A tyrosine on a helix of the target, a DUF2795 domain-containing protein, sits amid small polar side chains and beside a loop bearing valine, glycine and glutamate. A 78-residue minibinder meets this site with two helices.

Target sequence: MTREVKLNELTALLETATYPLSVETARAEFDDVRLVYADGSEPLATLLTRVNDEQFSSPDEAQSSIYSTIPVEGVGEPGQSEGEG

Starting binder: SEEKKELLQSLLKLIRSILLAADEVKDKEIKEELRLLAGKTLILFQKVFPENIKDYKEEIKKYENYVKEFEELMKKAQ

In silico complex, binder last:
Amino acid sequence: MTREVKLNELTALLETATYPLSVETARAEFDDVRLVYADGSEPLATLLTRVNDEQFSSPDEAQSSIYSTIPVEGVGEPGQSEGEG
Amino acid sequence: SEEKKELLQSLLKLIRSILLAADEVKDKEIKEELRLLAGKTLILFQKVFPENIKDYKEEIKKYENYVKEFEELMKKAQ
Repeated sequence: MTREVKLNELTALLETATYPLSVETARAEFDDVRLVYADGSEPLATLLTRVNDEQFSSPDEAQSSIYSTIPVEGVGEPGQSEGEG
Repeated sequence: SEEKKELLQSLLKLIRSILLAADEVKDKEIKEELRLLAGKTLILFQKVFPENIKDYKEEIKKYENYVKEFEELMKKAQ
């Protein structure tokens, strides 16, 4: 059973969990979720293996961590900003 | 820092708003432009998220420019 969740629906999904939420628990609770981008999808549990957090204190914190790992090609703009030292 | 936290929250809210609008807009060209803008905003978020920058003036200006682009696209979608 697979739940497809768009990026704009991620906040509502994360709000269904109880916080503080460990990343281990999140992977188990959302192991049936695929996060859908404009150009593709991936299992949310797989994405969660790439976050550096051990737990999330709130849905906003969870979403921020998830957004930090999303491949930018999946959203639509593959550009890279120029560095400034 | 408080400035970093506020910018990240603003960027997150902007990304959410743009993606919601992209899903609702029927014009395919505007929908594509909104998705591209969401991508630019996400790139900025990903740049800011791990870094401890002394001064966020340039990032805040980019955020403000992306807000203006979003508003212009939504006017075109009317």

Every structure and binding effect here is computed, and none is measured. Each step mutates the template, the best binder so far, and is compared with it.

What does Gln46→Leu do in the binder's second helix? The modelled interface deteriorates sharply. Glutamine hydrogen-bonds to the backbone of target Tyr67 and Ile70. The variant cannot be placed reliably, plausibly because leucine's side chain cannot make those bonds.

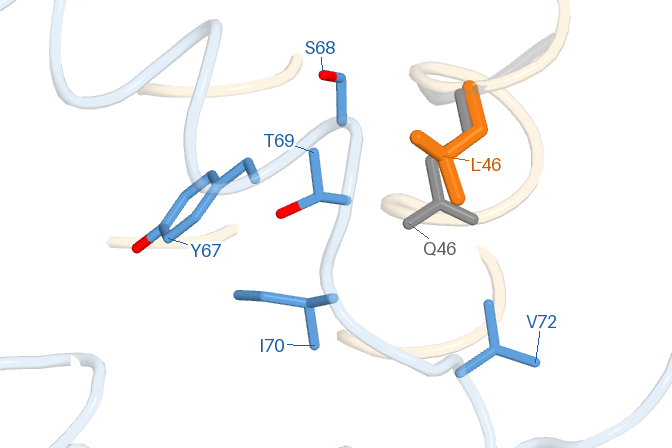
Gln46→Leu overlaid on the template's pose near target Tyr67 and Ile70, with the old side chain gray, the new orange and target residues blue. The close-ups each come from a single predicted structure, whose polar contacts are dashed; the text goes by what most predictions agree on, which may be fewer bonds.

How does Arg16→Asn + Asp23→Thr + Gly39→Ile fare? It comes out behind in the prediction, with an uncertain pose. Arg16 and Asp23 give up salt bridges to target Asp60 and Lys6, while isoleucine adds bulk near target Val75. No single mutation can be blamed.

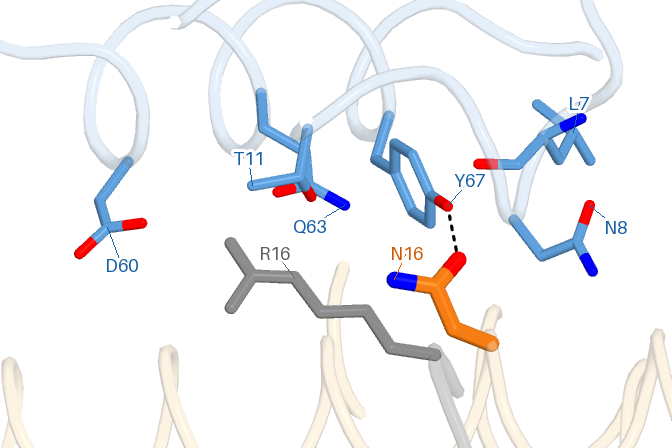
Arg16→Asn near target Thr11, Asp60 and Gln63.

What follows from Arg35→Lys? It is predicted to destabilize the complex. Arginine only grazes target Ala38, Val75 and Gly76, and the variant has no dependable pose, so the contacts leave this unexplained.

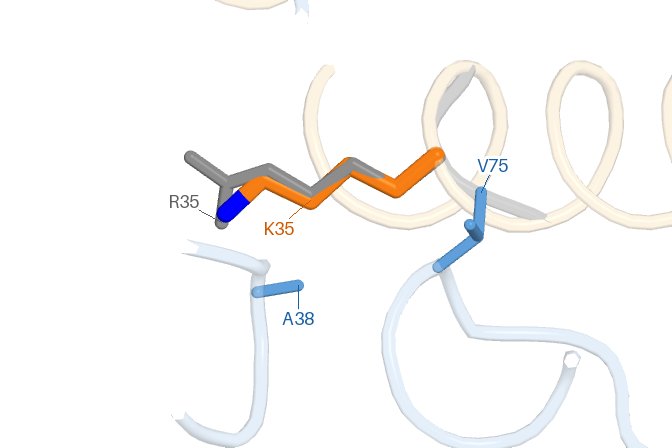
Arg35→Lys overlaid on the template's pose, near target Ala38 and Val75.

And Leu19→Trp + Asp23→Tyr + Lys47→Asn? The modelled interface deteriorates, and its geometry becomes uncertain. In the template, Leu19 rests on target Leu7 and Asn8, Asp23 pairs with target Lys6, and Lys47 has no lasting partner. The rings may crowd this patch, or the lost charge may matter.

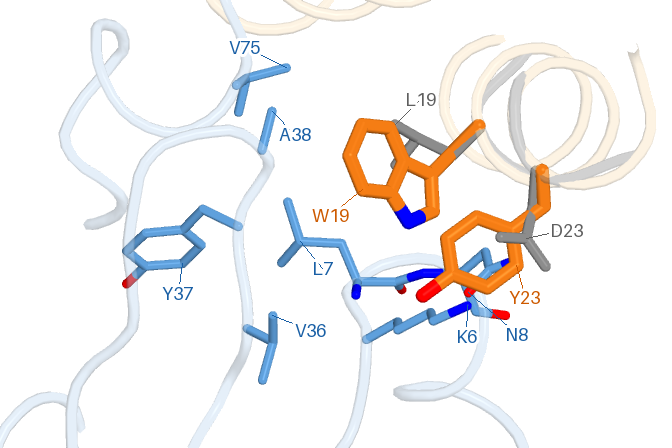
Leu19→Trp + Asp23→Tyr overlaid on the template's pose, near target Lys6, Leu7 and Asn8.

What about Arg16→Asn alone? This variant comes out ahead in the prediction and becomes the template. On the first helix, arginine bonds to target Thr11, Gln63 and Asp60; asparagine instead touches Asn8 and hydrogen-bonds to Tyr67. Binder Leu42 also gains target Val72. The shorter side chain may seat the helices better, and the earlier triple's setback probably involves its other mutations.

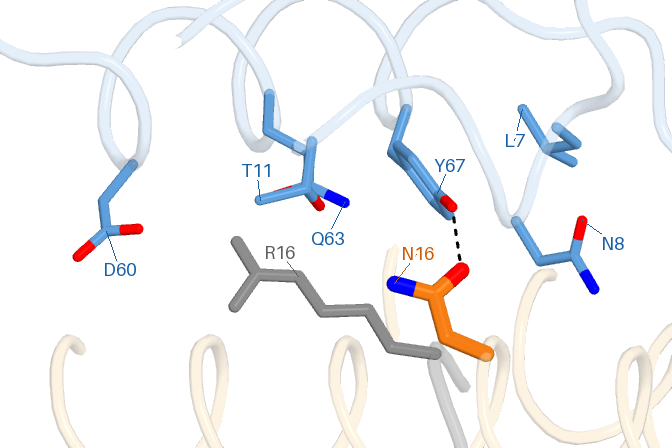
Arg16→Asn among target Asn8, Asp60, Gln63 and Tyr67.

Does Arg35→Ser make a difference? The prediction stays about level, and the template stands. Contact with target Ala38 gives way to a faint touch on Val75 and Gly76, suggesting an even trade.

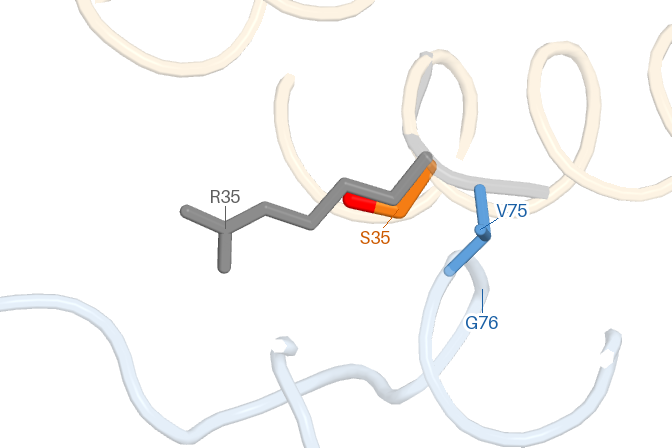
Arg35→Ser near target Val75 and Gly76, with the old binder overlaid on the new pose.

Where does Leu19→Gly + Leu42→Ile + Ile43→Lys lead? It falls behind in the prediction, with no trustworthy placement. All three original residues make nonpolar contacts with the target: Leu19 with Leu7, Leu42 with Tyr67, Ile70, Val72 and Val75, and Ile43 with Val72 and Pro78. Removing, reshaping or charging them could each disturb that packing.

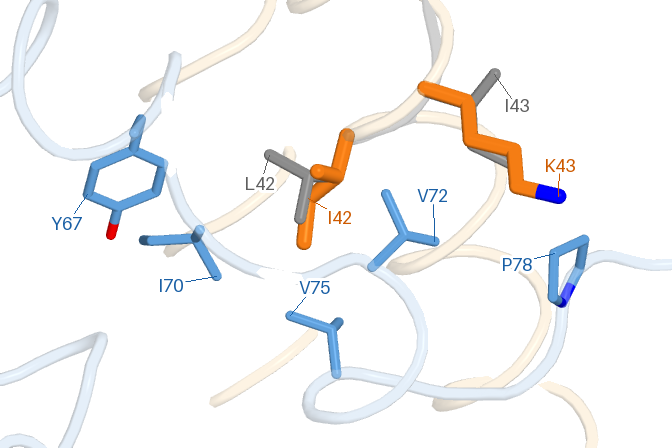
Leu42→Ile + Ile43→Lys overlaid on the template's pose, near target Ile70, Val72 and Pro78.

What happens with Ile15→Tyr? It is predicted to destabilize the complex greatly. Isoleucine lies against target Tyr67, where a larger ring with a polar tip may not fit, though the variant's pose is too uncertain to confirm this.

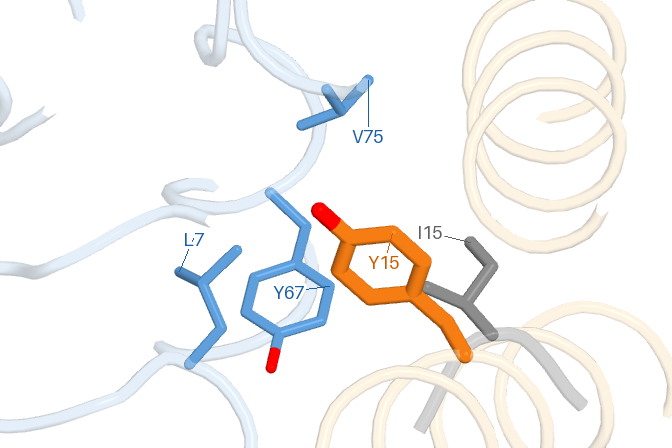
Ile15→Tyr near target Leu7, Tyr67 and Val75.

How about Ala22→Ile + Arg35→Ser + Gly39→Lys? The modelled interface improves greatly, and all three enter the template. Ile22 reaches target Gly76 and Glu77, where alanine has no stable contact. Ser35 leaves target Ala38 for the same pair and hydrogen-bonds to the Glu77 backbone. Lys39 lies along target Val72 and Val75, which glycine only skims.

Binder Leu19 also gains target Val75, and binder Leu20 and Asp23 engage target Asn8, although binder Leu36 loses Glu77. Fuller coverage of the loop probably helps, but the credit belongs to the combination, since serine alone changes little.

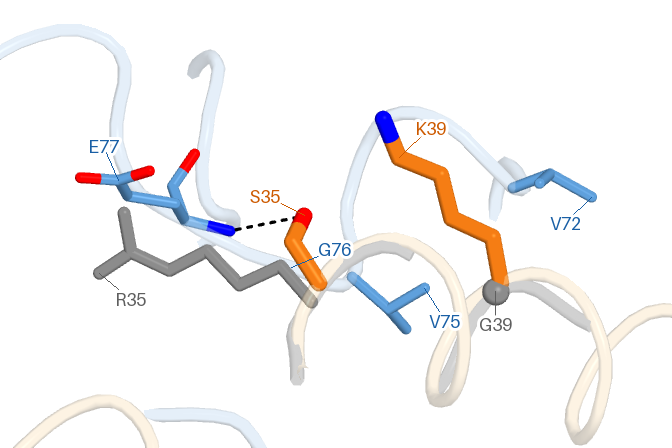
Arg35→Ser + Gly39→Lys near target Val72, Val75, Gly76 and Glu77, with the old binder overlaid on the new pose.

What comes of Leu20→Asn + Asp23→Ser + Ile43→Trp? This step lands far behind in the prediction. Asn20 turns packing against target Asn8 into a hydrogen bond, and Trp43 keeps target Val72, but Ser23 loses aspartate's bonds to target Lys6 and Asn8. Some loop contacts also vanish. The missing salt bridge is a likely contributor, though it is not isolated.

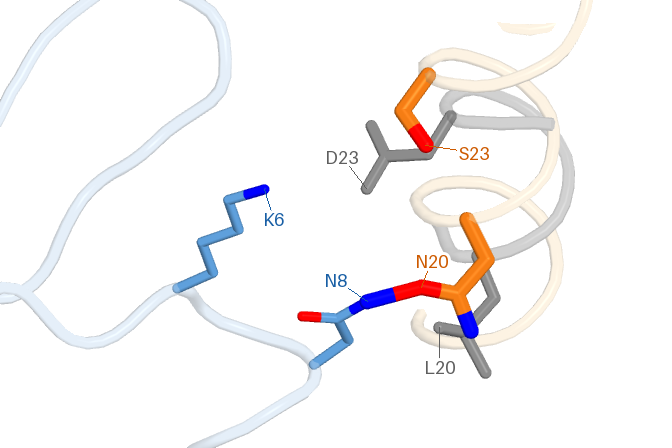
Leu20→Asn + Asp23→Ser beside target Lys6 and Asn8.

How does the complex respond to Lys39→His? The modelled interface deteriorates. Histidine keeps lysine's contacts with target Val72 and Val75 and even adds a hydrogen bond to the Val72 backbone, so the contacts do not explain the decline.

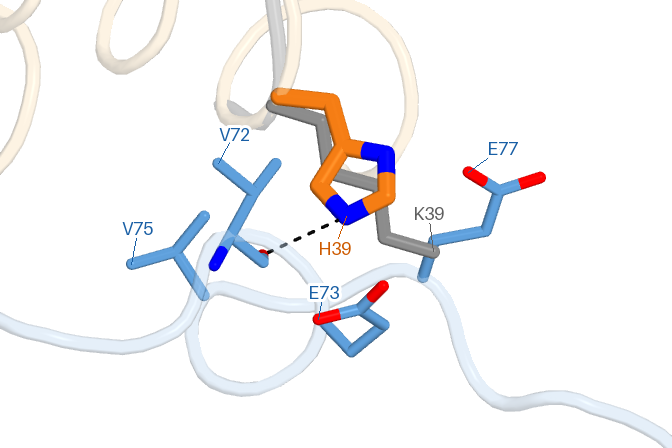
Lys39→His near target Val72, Glu73 and Val75.

What does Phe49→Leu bring? It is predicted to destabilize the complex. The ring spans target Ser64, Ser65 and Ser68, whereas leucine reaches only Ser68, which binder Phe45 now loses. These small serines seem to offer a shallow surface that suits a broad, flat side chain.

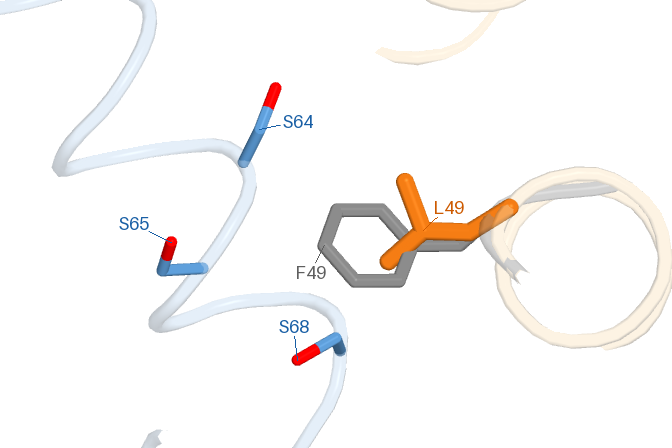
Phe49→Leu beside target Ser64, Ser65 and Ser68.

And Leu20→Asp? The modelled interface improves, and the mutation is carried forward. Leucine merely leans on target Asn8, while aspartate hydrogen-bonds to it, plausibly a better match for a polar residue. Binder Leu19 also regains Asn8, and binder Lys39 adds a hydrogen bond to the backbone of target Val75.

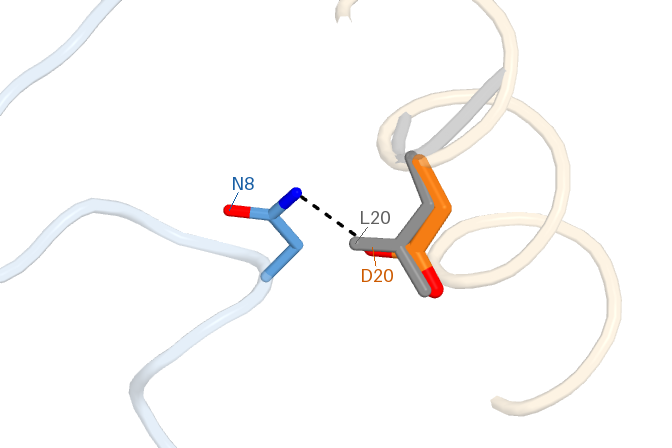
Leu20→Asp beside target Asn8.

What is the effect of Ile22→Met? The prediction hardly moves, so isoleucine stays. Methionine keeps target Gly76 but lets go of Glu77. Binder Lys31 and Ala38 lose target Glu77 and Val75 respectively, while binder Lys39 gains a salt bridge to target Glu73. These shifts may cancel.

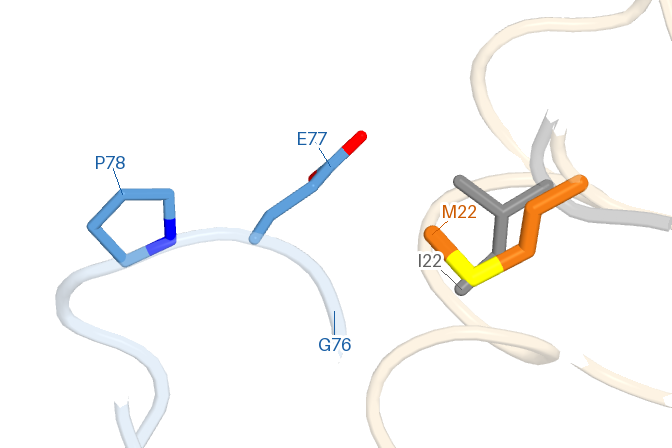
Ile22→Met near target Gly76, Glu77 and Pro78.

How does Phe49→Asp compare? It comes out far behind in the prediction. Aspartate holds none of the target serines that the ring covers, and binder Gln9 loses target Asp60. A short, charged side chain probably prefers water to this surface.

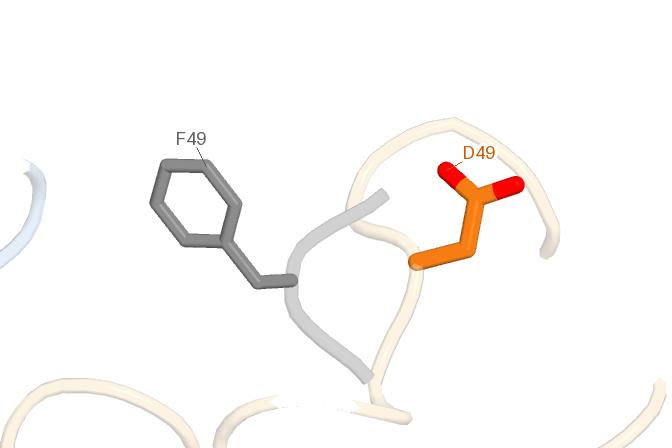
Phe49→Asp, with the old binder overlaid on the new pose and no target residue near enough to draw.

What about Leu42→Met + Gln46→His + Phe49→Asn? Together they are predicted to destabilize the complex severely. Met42 keeps leucine's partners and adds target Tyr67. His46 retains the backbone bond to target Ile70 but loses the one to Tyr67, and Asn49 trades the ring's broad coverage for a hydrogen bond to target Ser68. Earlier single mutations point to positions 46 and 49 as the likely causes.

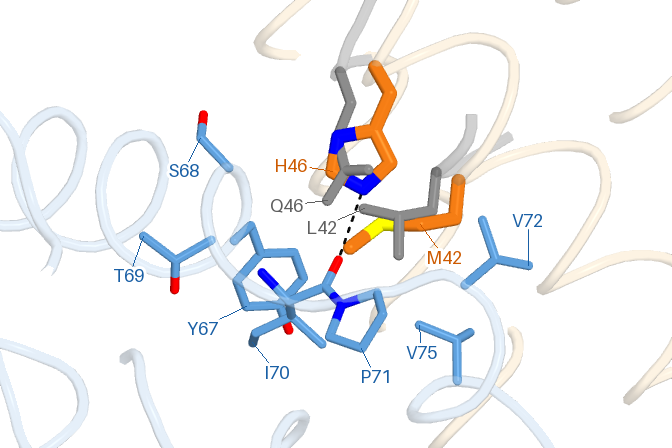
Leu42→Met + Gln46→His near target Tyr67, Ser68, Ile70 and Val72.

With binder Asp20 in place, what does Lys39→His do? Again it comes out behind in the prediction. The backbone hydrogen bond moves from target Val75 to Val72, and packing shifts from Val75 to Gly76 and Pro78. Binder Ile22 and Lys31 lose their loop contacts, suggesting that the rigid ring suits the loop less well than flexible lysine.

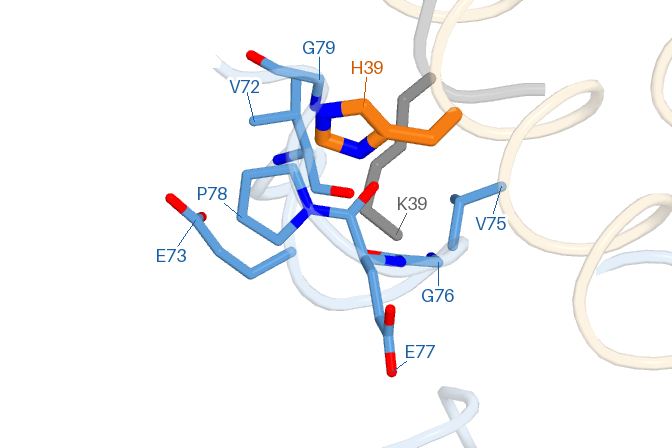
Lys39→His near target Val72, Val75, Gly76 and Pro78.

What happens with Leu12→His? The modelled interface deteriorates markedly. On the first helix, leucine nestles against target Gln63, Ser64 and Tyr67. Histidine keeps only Tyr67 of these and touches target Asp60, which binder Gln9 loses. A polar ring probably fills this space poorly.

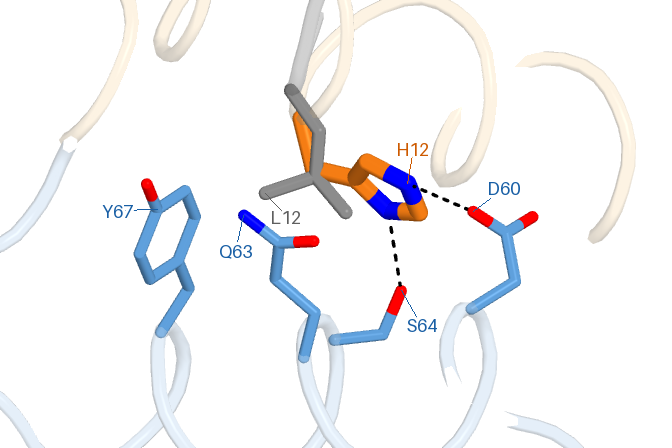
Leu12→His among target Asp60, Gln63, Ser64 and Tyr67.

The best design of the series carries Arg16→Asn + Leu20→Asp + Ala22→Ile + Arg35→Ser + Gly39→Lys. It comes out far ahead of the start in the prediction, with a confidently modelled interface.

Its sequence: SEEKKELLQSLLKLINSILDAIDEVKDKEIKEELSLLAKKTLILFQKVFPENIKDYKEEIKKYENYVKEFEELMKKAQ

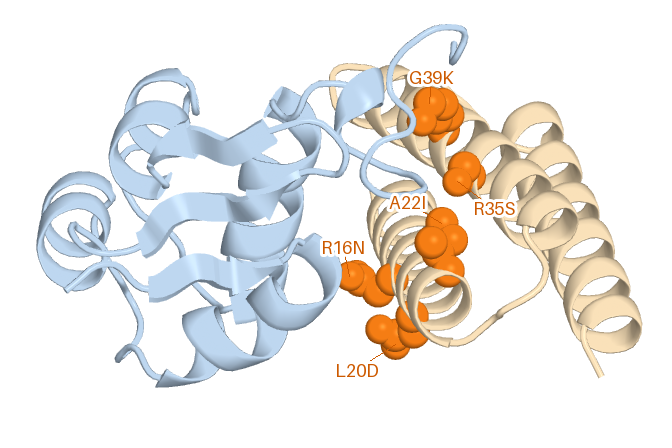
The final complex, with the target pale blue, the binder pale orange and side chains that differ from the start as orange spheres.

What, then, does this target want? Around its Tyr67 helix, the predictions favor aliphatic side chains at binder positions 12 and 15, a short hydrogen-bonding amide at 16, glutamine at 46 to reach the backbone, and a broad ring at 49 beside Phe45. Near target Lys6, Leu7 and Asn8, they favor leucine at binder position 19 and aspartates at 20 and 23. Along target Val72 to Glu77, they favor binder Ile22, Ser35 and Lys39 together, supported by nonpolar Leu42 and Ile43, with methionine tolerated at 22.

In the binder, the predictions argue against histidine at 12 or 39, tyrosine at 15, leucine at 46 and smaller side chains at 49. They also caution against replacing Leu19, Asp23, Leu42 or Ile43, although that evidence comes only from combined mutations.